# Designing a minibinder against the Nocardia flavin reductase RutF

An arginine in a surface loop is the most distinctive residue of this site, offering both a charged tip for hydrogen bonds and a long stem for nonpolar contact. It belongs to RutF, a Nocardia NADH-FMN oxidoreductase of the flavin reductase (DIM6/NTAB) family.

Target sequence: MLLRADHSATPAPERCLRLYRKLAAGVCVVSAQAASGPVGLTASTVTSLSLRPPLLLAGLAVGSYTLASIEQSRTFGVHLLGERQRELAEDFASATGTRFDGHDHRHVLGVPVLNDTLGWAVCLLIDARRYGDHVLIVGEVAAVDSAEGQPLIWHDRSFGRLHDRRRIHSIADTHDEMWVNGT

Starting minibinder, 73 residues: MNLPAFDPAQKRRMLAAAREVFSQSRGEEGRIALNFFRKNLLLFVDLSPEERAAVEREDDPDRFLRLMEALLG

Predicted structure:
């Protein structure tokens, strides 16, 4: 009895989801070159990890075709979507819409890259680890670019835009690495 | 958890991608491609000590592609 694990200690998933919905995130498309052609998946789990070396990370659901393609090719693309690209995000969120058919794109270092996004990176997969129902992937950035514009935001089960943005002028502008690195 | 080395199909796809990229890359783009494929080789292809040293030292894109063809072909 006393050595038995307590099966009821974990919070209910719905309580966790209520918390998770409050985390605002940028909307991304993660892409890979599969044997069948370019593929991609909408994700809100992409974040910066390091500047030296330049690393990104993302969490992808176990069993996704795009994840399998990334693991096979060991390369992937990341695209930050602009505020007017909700339809693009919806197209790549569907289980049947993971292919690039009809989306303007090119290849960079052999990786499919969507044109006209807010920014993109091509990554070498340097690590992948399963945590629960997702795989955490780490990519070293080999090529990158960005454009002017505002991000598409995911918050509280809705696509949104930044509202009432104000530029902060402070010591933080001279310590950019401190505020971005590790968050 | 480390990622496993490439199987023969993965090696063929990497070589095909490299041929495409190097044929279209010049100057700085060629150097960027070389560094990308060097890292990919060092991480995911089983190389002898001599082969690893050759991959690490080669800085010419055309010779690097020939090296990849020899290693993966």
């Amino acid at each position: 009895m006393l050595l038995r694990a307590d099966h009821s200690a974990t919070p209910a998933p719905e309580r966790c989801l209520r918390l998770y919905r409050k985390l605002a995130a940028g909307v991304c498309v993660v892409s890979a070159q599969a044997a069948s052609g370019p593929v991609g998946l909408t994700a809100s789990t992409v974040t910066s990890l390091s500047l030296r070396p330049p690393l990104l990370l993302a969490g992808l659901a176990v069993g996704s075709y795009t994840l399998a393609s990334i693991e096979q090719s060991r390369t992937f693309g990341v695209h930050l979507l602009g505020e007017r690209q909700r339809e693009l995000a919806e197209d790549f969120a569907s289980a049947t819409g993971t292919r690039f058919d009809g989306h303007d794109h090119r290849h960079v270092l052999g990786v499919p890259v969507l044109n006209d996004t807010l920014g993109w990176a091509v990554c070498l997969l340097i690590d992948a680890r399963r945590y629960g129902d997702h795989v955490l992937i780490v990519g070293e950035v080999a090529a990158v670019d960005s454009a002017e514009g505002q991000p598409l935001i995911w918050h509280d089960r809705s696509f949104g835009r930044l509202h009432d943005r104000r530029r902060i002028h402070s010591i933080a502008d001279t310590h950019d690495e401190m505020w971005v690195n590790g968050t | 958890m480390n990622l496993p080395a490439f199987d023969p199909a993965q090696k063929r796809r990497m070589l095909a991608a490299a041929r495409e990229v190097f044929s279209q890359s010049r100057g700085e783009e060629g150097r960027i491609a070389l560094n990308f494929f060097r890292k990919n080789l060092l991480l995911f292809v089983d190389l002898s000590p001599e082969e690893r040293a050759a991959v690490e030292r080669e800085d010419d894109p055309d010779r690097f592609l020939r090296l990849m063809e020899a290693l993966l072909g």

Nothing here rests on a binding measurement: every structure and every outcome is a computed prediction.

The arginine is target Arg74, met by binder Pro4, Phe6 and Phe44. Nearby, the binder's second helix lays Phe36 against a patch formed by target Thr75, Leu109, Leu124 and Ala142. Each variant is made from the best design so far, the incumbent, and compared with it. All substitutions are in the binder.

## Variant 1: p.Phe6Met

With p.Phe6Met, predicted affinity is about unchanged, and the starting design remains the incumbent. In the binder's N-terminal loop, methionine rests against target Arg74 as phenylalanine does, so this contact does not appear to need an aromatic ring.

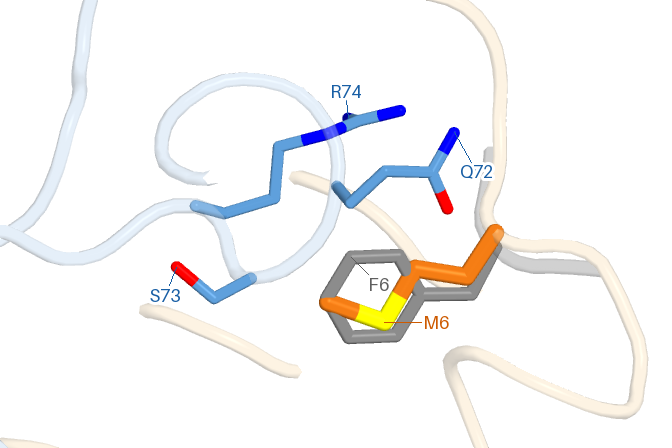
The p.Phe6Met substitution beside target Gln72, Ser73 and Arg74, with the old side chain gray, the new one orange and target residues blue. Only one of the repeated predictions is pictured each time, with dashes for its possible hydrogen bonds; the description keeps to bonds found in a majority of the models.

## Variant 2: p.Ser48Thr

The p.Ser48Thr variant ranks about level with the incumbent and is not kept. Neither side chain at this loop position makes lasting contact with the target, which may be why an extra methyl group goes unnoticed.

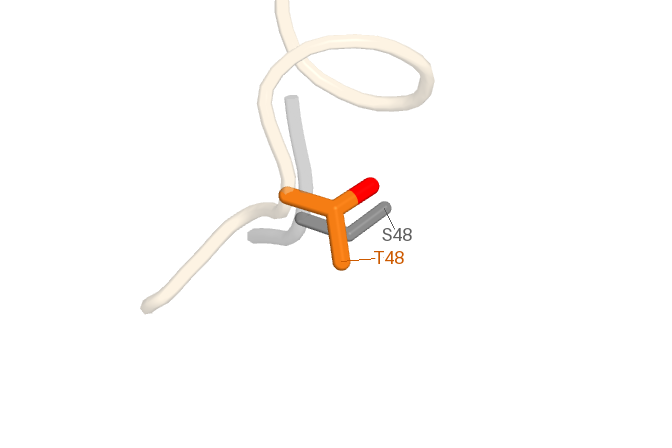
The p.Ser48Thr substitution, with no target residue near enough to draw.

## Variant 3: p.Arg13Thr

Introducing p.Arg13Thr makes little difference to the prediction, so arginine stays. From the first helix, binder Arg13 reaches target Gln72, whereas the shorter threonine has no stable partner. That contact seems to contribute little.

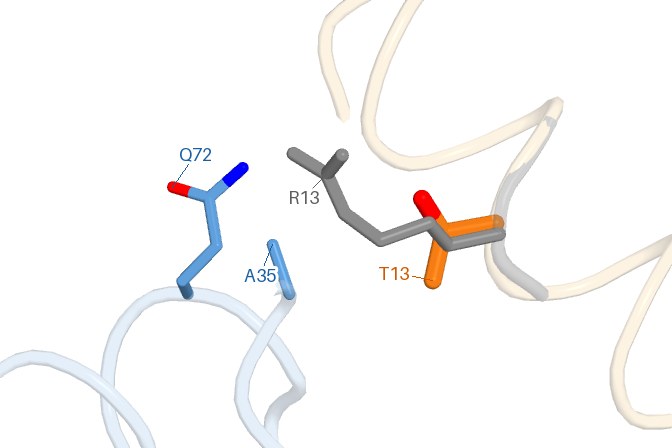
The p.Arg13Thr substitution with target Ala35 and Gln72.

## Variant 4: p.Leu3Lys + p.Phe36Val + p.Leu43Gln + p.Phe44Met

The combination p.Leu3Lys + p.Phe36Val + p.Leu43Gln + p.Phe44Met ranks far lower and is discarded. In the incumbent, binder Leu3 lies against target Leu125 and Asp127. Along the second helix, Phe36 covers its patch, Leu43 meets target Leu124, and Phe44 meets target Arg74.

The variant cannot be placed reliably on the target, so its contacts are unknown. Lost nonpolar surface is a plausible cause, but no single substitution can be blamed.

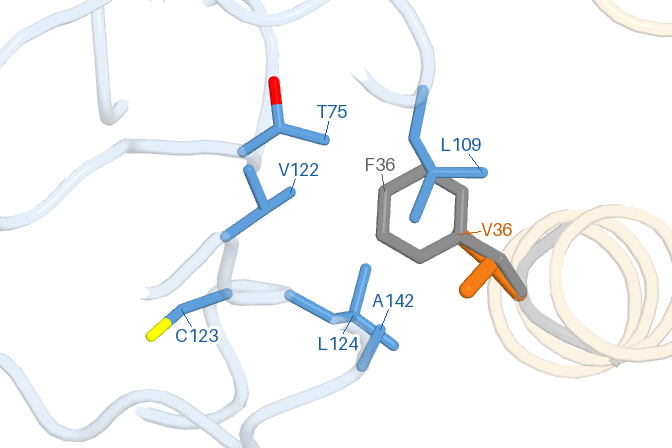
The p.Phe36Val substitution, overlaid on the earlier design's pose, with target Thr75, Leu109, Leu124 and Ala142.

## Variant 5: p.Phe36Tyr

Predicted affinity falls with p.Phe36Tyr, and phenylalanine is retained. Tyrosine still meets target Leu109, Leu124 and Ala142 but loses Thr75, while binder Lys39 gains contact with target Leu124. The added hydroxyl forms no modelled hydrogen bond to the target. It probably suits this largely nonpolar patch poorly, since taking a polar group out of water without giving it a partner is costly.

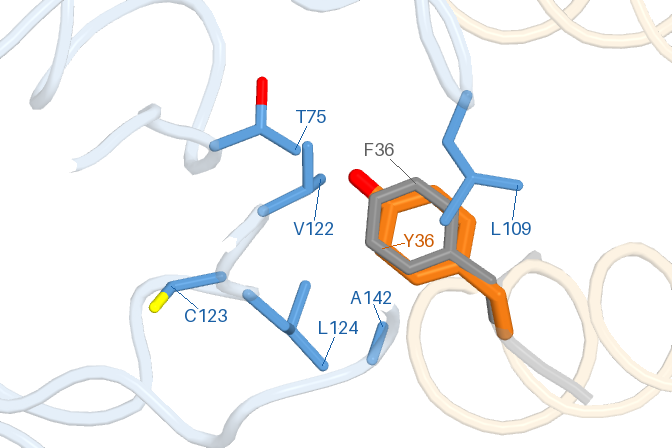
The p.Phe36Tyr substitution among target Thr75, Leu109, Leu124 and Ala142.

## Variant 6: p.Phe44Tyr

The p.Phe44Tyr variant comes out ahead in the prediction and becomes the incumbent. The ring, on the second helix, stays against target Arg74, and the residue gains a hydrogen bond to the backbone of target Leu125 in a strand.

Compare binder position 36, where the chemical change is identical. The likely difference is that here the ring holds its hydroxyl within reach of a partner.

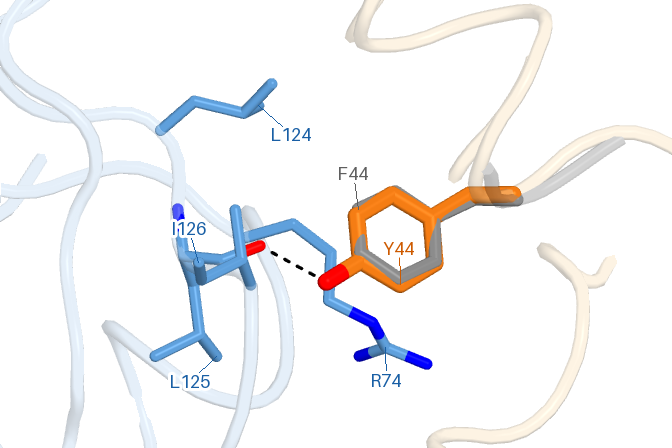
The p.Phe44Tyr substitution with target Arg74, Leu124, Leu125 and Ile126.

## Variant 7: p.Pro4Trp

The substitution p.Pro4Trp is computed to be unfavorable and is dropped. Both residues make a backbone hydrogen bond to target Arg74, so the contacts do not explain the result. One possibility is that proline's restricted backbone helps to hold the N-terminal loop in shape.

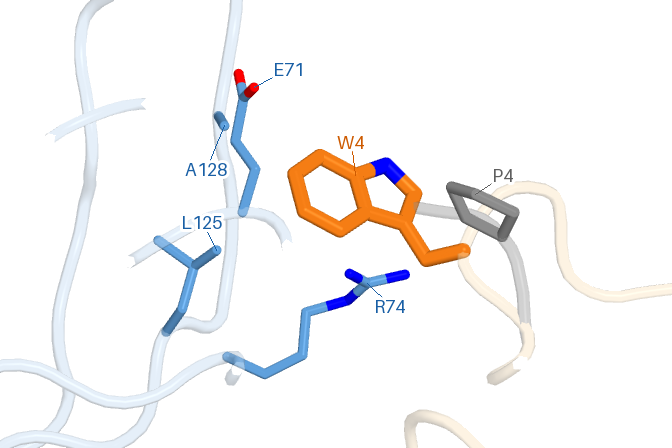
The p.Pro4Trp substitution near target Glu71, Arg74, Leu125 and Ala128.

## Variant 8: p.Met1Trp + p.Leu3Phe + p.Ile32Met + p.Lys39Asn

Together, p.Met1Trp + p.Leu3Phe + p.Ile32Met + p.Lys39Asn are inferior by the score, and the incumbent stands. Where binder Met1 only grazes the target, Trp1 makes a backbone hydrogen bond to target Asp127 and leans on Ala128. Binder Phe3 keeps the leucine's contacts with target Arg74 and Leu125 but trades Asp127 for Ala128.

In the second helix, position 32 shifts from target Leu109 to Ala143, and position 39 loses its salt bridge with target Glu140, merely brushing Leu124. These losses may outweigh the new terminal contacts, though the effects cannot be separated.

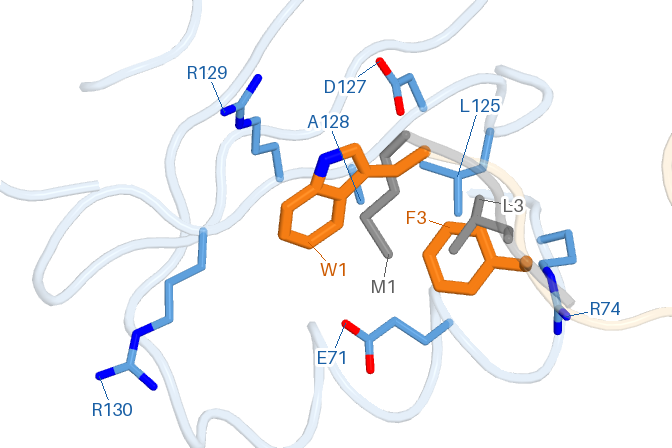
The p.Met1Trp + p.Leu3Phe substitutions with target Arg74, Leu125, Asp127 and Ala128.

## Variant 9: p.Gln10Phe + p.Ala33Ser + p.Leu43Phe + p.Tyr44Phe

With p.Gln10Phe + p.Ala33Ser + p.Leu43Phe + p.Tyr44Phe, predicted affinity falls steeply, and nothing is carried forward. The changes remove the groups through which binder Gln10, in the first helix, and Tyr44 bond to the target backbone at Gln72 and Leu125. They also enlarge residue 43 beside target Leu124 and add polarity near target Leu109. Any of these could contribute, and the modelled complex is too uncertain to say more.

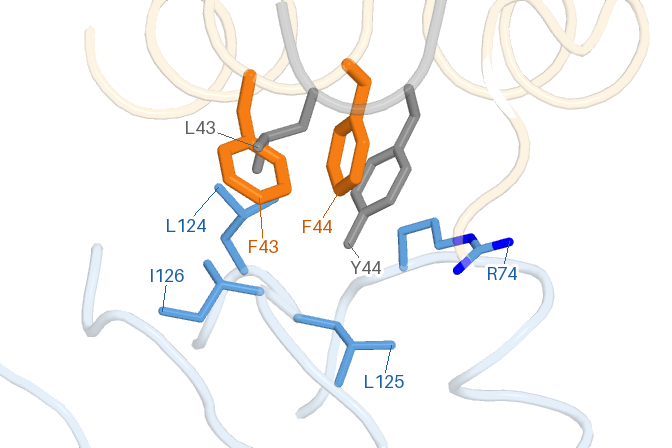
The p.Leu43Phe + p.Tyr44Phe substitutions with target Arg74, Leu124, Leu125 and Ile126.

## Variant 10: p.Met14Ala

The p.Met14Ala variant roughly ties with the incumbent and is set aside. Neither residue at this first-helix position engages the target consistently. Elsewhere, binder Lys39 settles against its salt-bridge partner, target Glu140, without evident benefit.

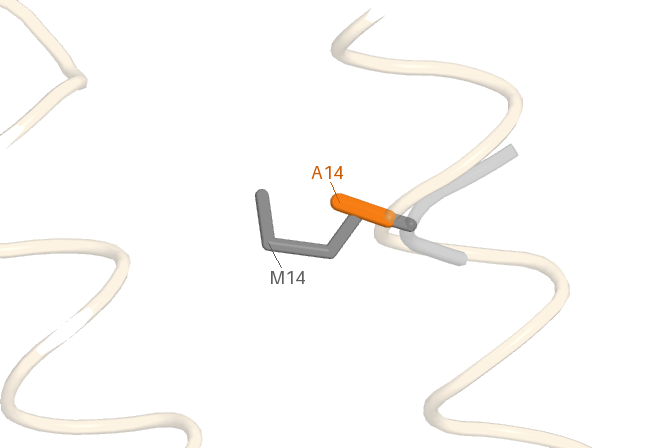
The p.Met14Ala substitution, with no target residue within drawing range.

## Variant 11: p.Met1Gln + p.Lys39Val + p.Asn40Trp + p.Tyr44Asp

The set p.Met1Gln + p.Lys39Val + p.Asn40Trp + p.Tyr44Asp comes out far behind in the prediction and is rejected. No dependable binding arrangement emerges, so only the old contacts can guide us. Binder Met1 is peripheral, but valine cannot replace the salt bridge to target Glu140, tryptophan may crowd target Leu124, and aspartate lacks the ring and reach with which tyrosine engages target Arg74 and Leu125.

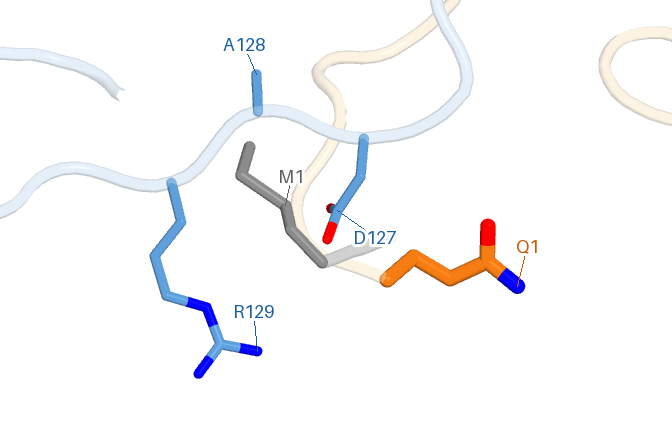
The p.Met1Gln substitution, superimposed on the earlier design's pose, with target Asp127, Ala128 and Arg129.

## Variant 12: p.Met1Glu

After p.Met1Glu the ranking is much the same, and methionine stays. Light contact with target Ile126 through Ala128 gives way to light contact with Asp127 through Arg130. Although target arginines are near, the glutamate forms no salt bridge, perhaps because the chain end is mobile.

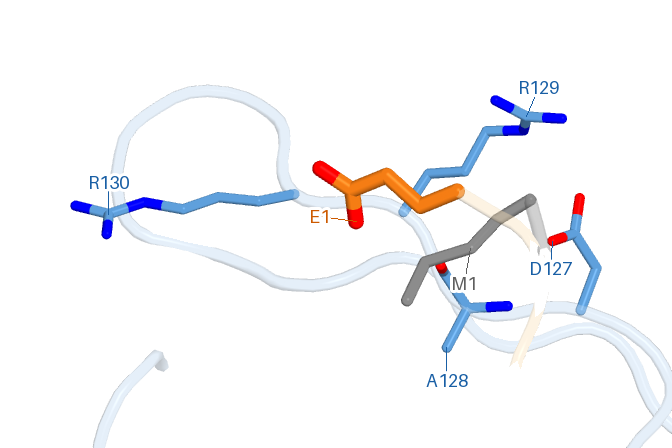
The p.Met1Glu substitution beside target Asp127, Ala128, Arg129 and Arg130.

## Variant 13: p.Leu3Tyr + p.Pro4Leu + p.Arg13Ile + p.Phe36Gln

Combining p.Leu3Tyr + p.Pro4Leu + p.Arg13Ile + p.Phe36Gln is computed to be highly unfavorable, leaving the incumbent in place. The variant's position on the target is unresolved. In the incumbent, binder Leu3 and Pro4 engage target Arg74, while binder Arg13 only skims target Gln72. Binder Phe36 covers its patch, here including target Val122. A polar glutamine there is a reasonable suspect, but the loop changes may matter too.

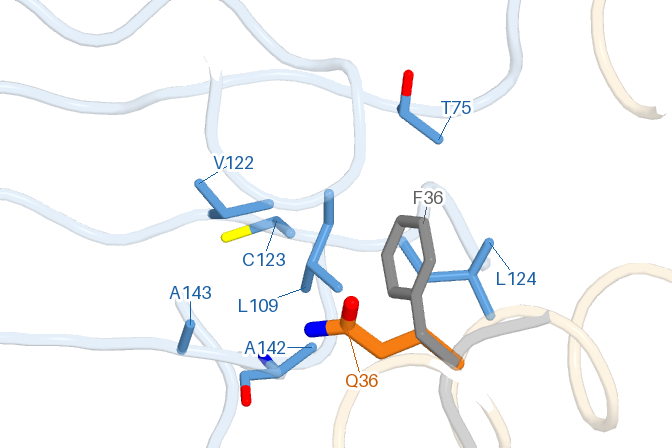
The p.Phe36Gln substitution, placed on the earlier design's pose, with target Thr75, Leu109, Val122, Leu124 and Ala142.

## Variant 14: p.Leu3Arg

The p.Leu3Arg variant ranks lower and is not adopted. Arginine keeps the contact with target Arg74 and adds a salt bridge to target Glu71 and a hydrogen bond to the backbone of target Ala128. However, it gives up leucine's fit against target Leu125 and Asp127. Exposed polar interactions compete with water, and these apparently do not repay the lost packing.

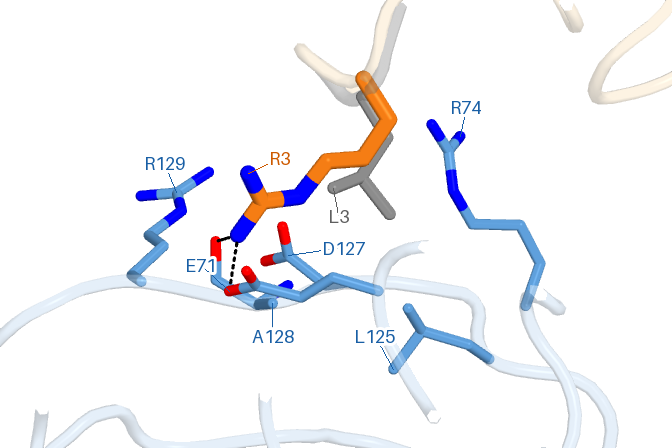
The p.Leu3Arg substitution with target Glu71, Arg74, Leu125, Asp127 and Ala128.

## Variant 15: p.Phe36Ile

On its own, p.Phe36Ile makes predicted affinity fall sharply, so phenylalanine remains. Its ring spans target Thr75, Leu109, Val122, Leu124 and Ala142, whereas the isoleucine variant yields no trustworthy complex. Hydrophobicity alone seems insufficient. Read alongside p.Phe36Tyr, this suggests that the patch prefers a broad, flat ring without a polar tip.

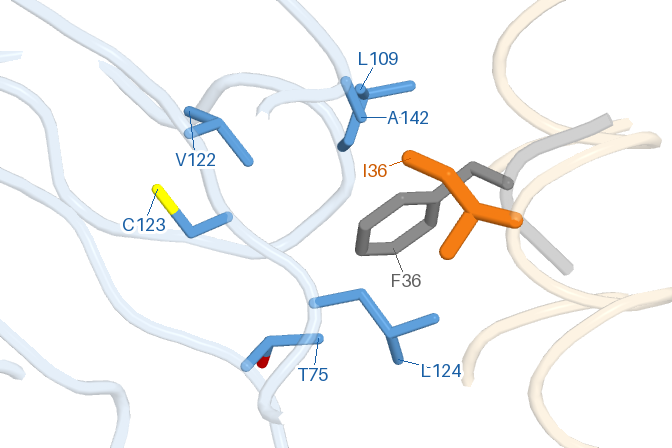
The p.Phe36Ile substitution among target Thr75, Leu109, Val122, Leu124 and Ala142.

## Variant 16: p.Phe6Leu + p.Asn40Arg + p.Tyr44Phe + p.Asp59Gly

The combination p.Phe6Leu + p.Asn40Arg + p.Tyr44Phe + p.Asp59Gly is computed to be about neutral and is not kept. Binder Leu6 preserves the contact with target Arg74, and loop position 59 has no lasting target contact either way. Binder Phe44 lies against target Arg74 and Leu124 but cannot make tyrosine's hydrogen bond.

Meanwhile, binder Arg40 retains contact with target Leu124, reaches Thr75 and bonds to the backbone of Ser73. Binder Lys39 also meets target Leu124. These gains may offset the missing hydroxyl, so a tie need not mean that each change is neutral.

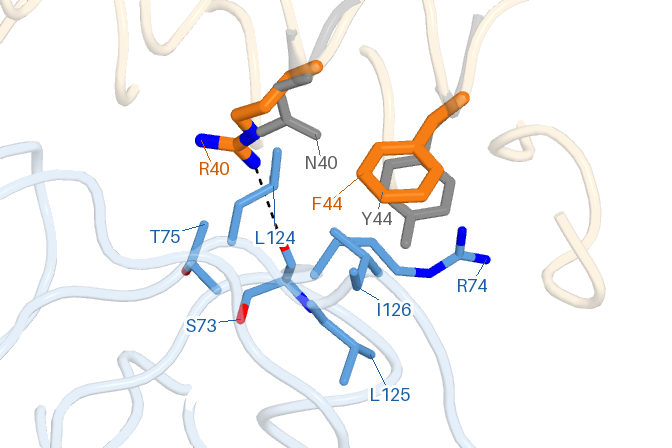
The p.Asn40Arg + p.Tyr44Phe substitutions with target Ser73, Arg74, Thr75, Leu124 and Leu125.

## Variant 17: p.Asn40Met

Predicted affinity rises with p.Asn40Met, which joins Tyr44 in a new incumbent. Asparagine at this second-helix position contacts target Leu124, and methionine extends to Thr75 as well. A flexible, nonpolar side chain probably matches the leucine's surface better than a short amide does.

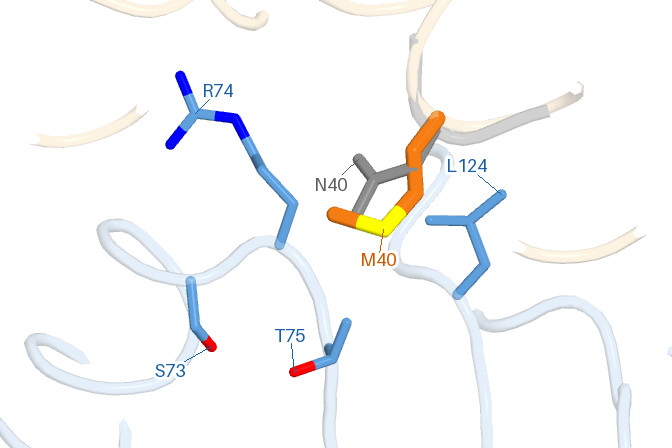
The p.Asn40Met substitution with target Ser73, Arg74, Thr75 and Leu124.

## Variant 18: p.Met1Ser + p.Ala5Pro + p.Ala9Glu + p.Ala17Thr

The variant p.Met1Ser + p.Ala5Pro + p.Ala9Glu + p.Ala17Thr is superior by the score and takes over as incumbent. In the loop, Ser1 exchanges methionine's packing against target Ile126 for glancing contacts from Ile126 to Arg129, and Pro5 newly brushes target Arg74. In the first helix, Thr17 comes just within reach of target Leu109 and Gly110, while position 9 still has no regular partner.

Elsewhere, binder Gln10 gains packing against target Gln72. Binder Arg13 loses a hydrogen bond that it makes to that glutamine in the preceding incumbent, and now rests on target Ala35. Binder Met40 loses contact with target Thr75. These shifts offer no clear explanation. Proline might stiffen the loop, but no substitution can be credited alone.

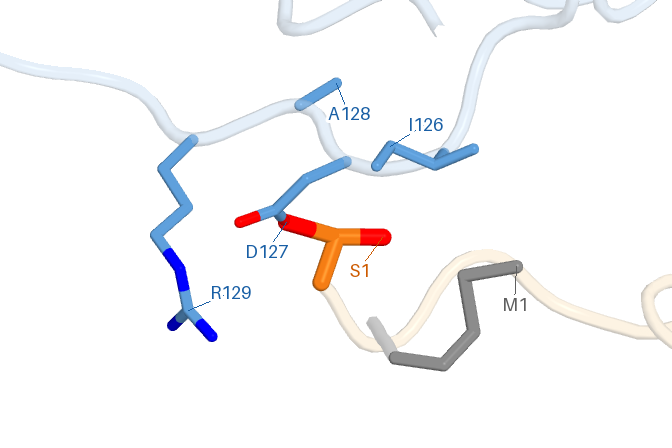
The p.Met1Ser substitution near target Ile126, Asp127, Ala128 and Arg129.

## The final design

The best design overall carries p.Met1Ser + p.Ala5Pro + p.Ala9Glu + p.Ala17Thr + p.Asn40Met + p.Phe44Tyr. It ranks far higher than the starting design, and its interface is predicted with confidence.

Final sequence: SNLPPFDPEQKRRMLATAREVFSQSRGEEGRIALNFFRKMLLLYVDLSPEERAAVEREDDPDRFLRLMEALLG

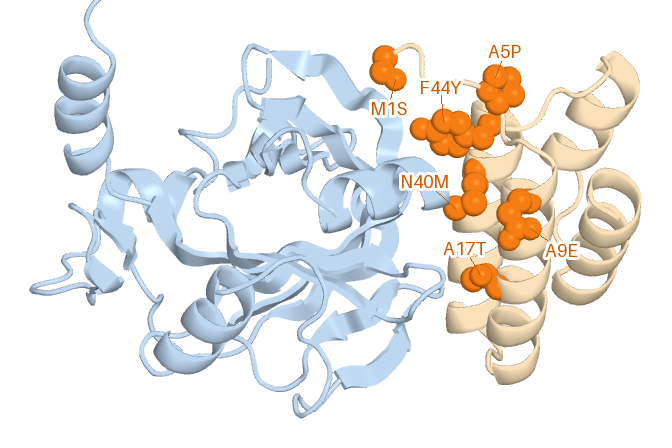
The whole final complex, with the target pale blue, the binder pale orange and side chains that differ from the start as orange spheres.

## What this target wants from a binder

The predictions favor a second helix that presents a largely nonpolar face to the target. Position 36 does best with phenylalanine, over target Thr75, Leu109, Leu124 and Ala142. Position 40 prefers methionine to asparagine beside target Leu124. Position 44 favors tyrosine, which lies against target Arg74 while bonding to the backbone of target Leu125.

In the N-terminal loop, the favored residues around target Arg74 are binder Leu3 and Pro4, with some freedom among nonpolar side chains at position 6. Other contacts persist but are not tested singly: binder Val21 and Ile32 on target Leu109, binder Leu43 on target Leu124, binder Gln10 bonded to the backbone of target Gln72, and binder Lys39 paired with target Glu140.

The predictions argue against shrinking Phe36 or giving it a hydroxyl, trading Leu3 for arginine, and replacing Pro4 with tryptophan. A new polar group looks most promising where it finds a partner and leaves the existing packing intact.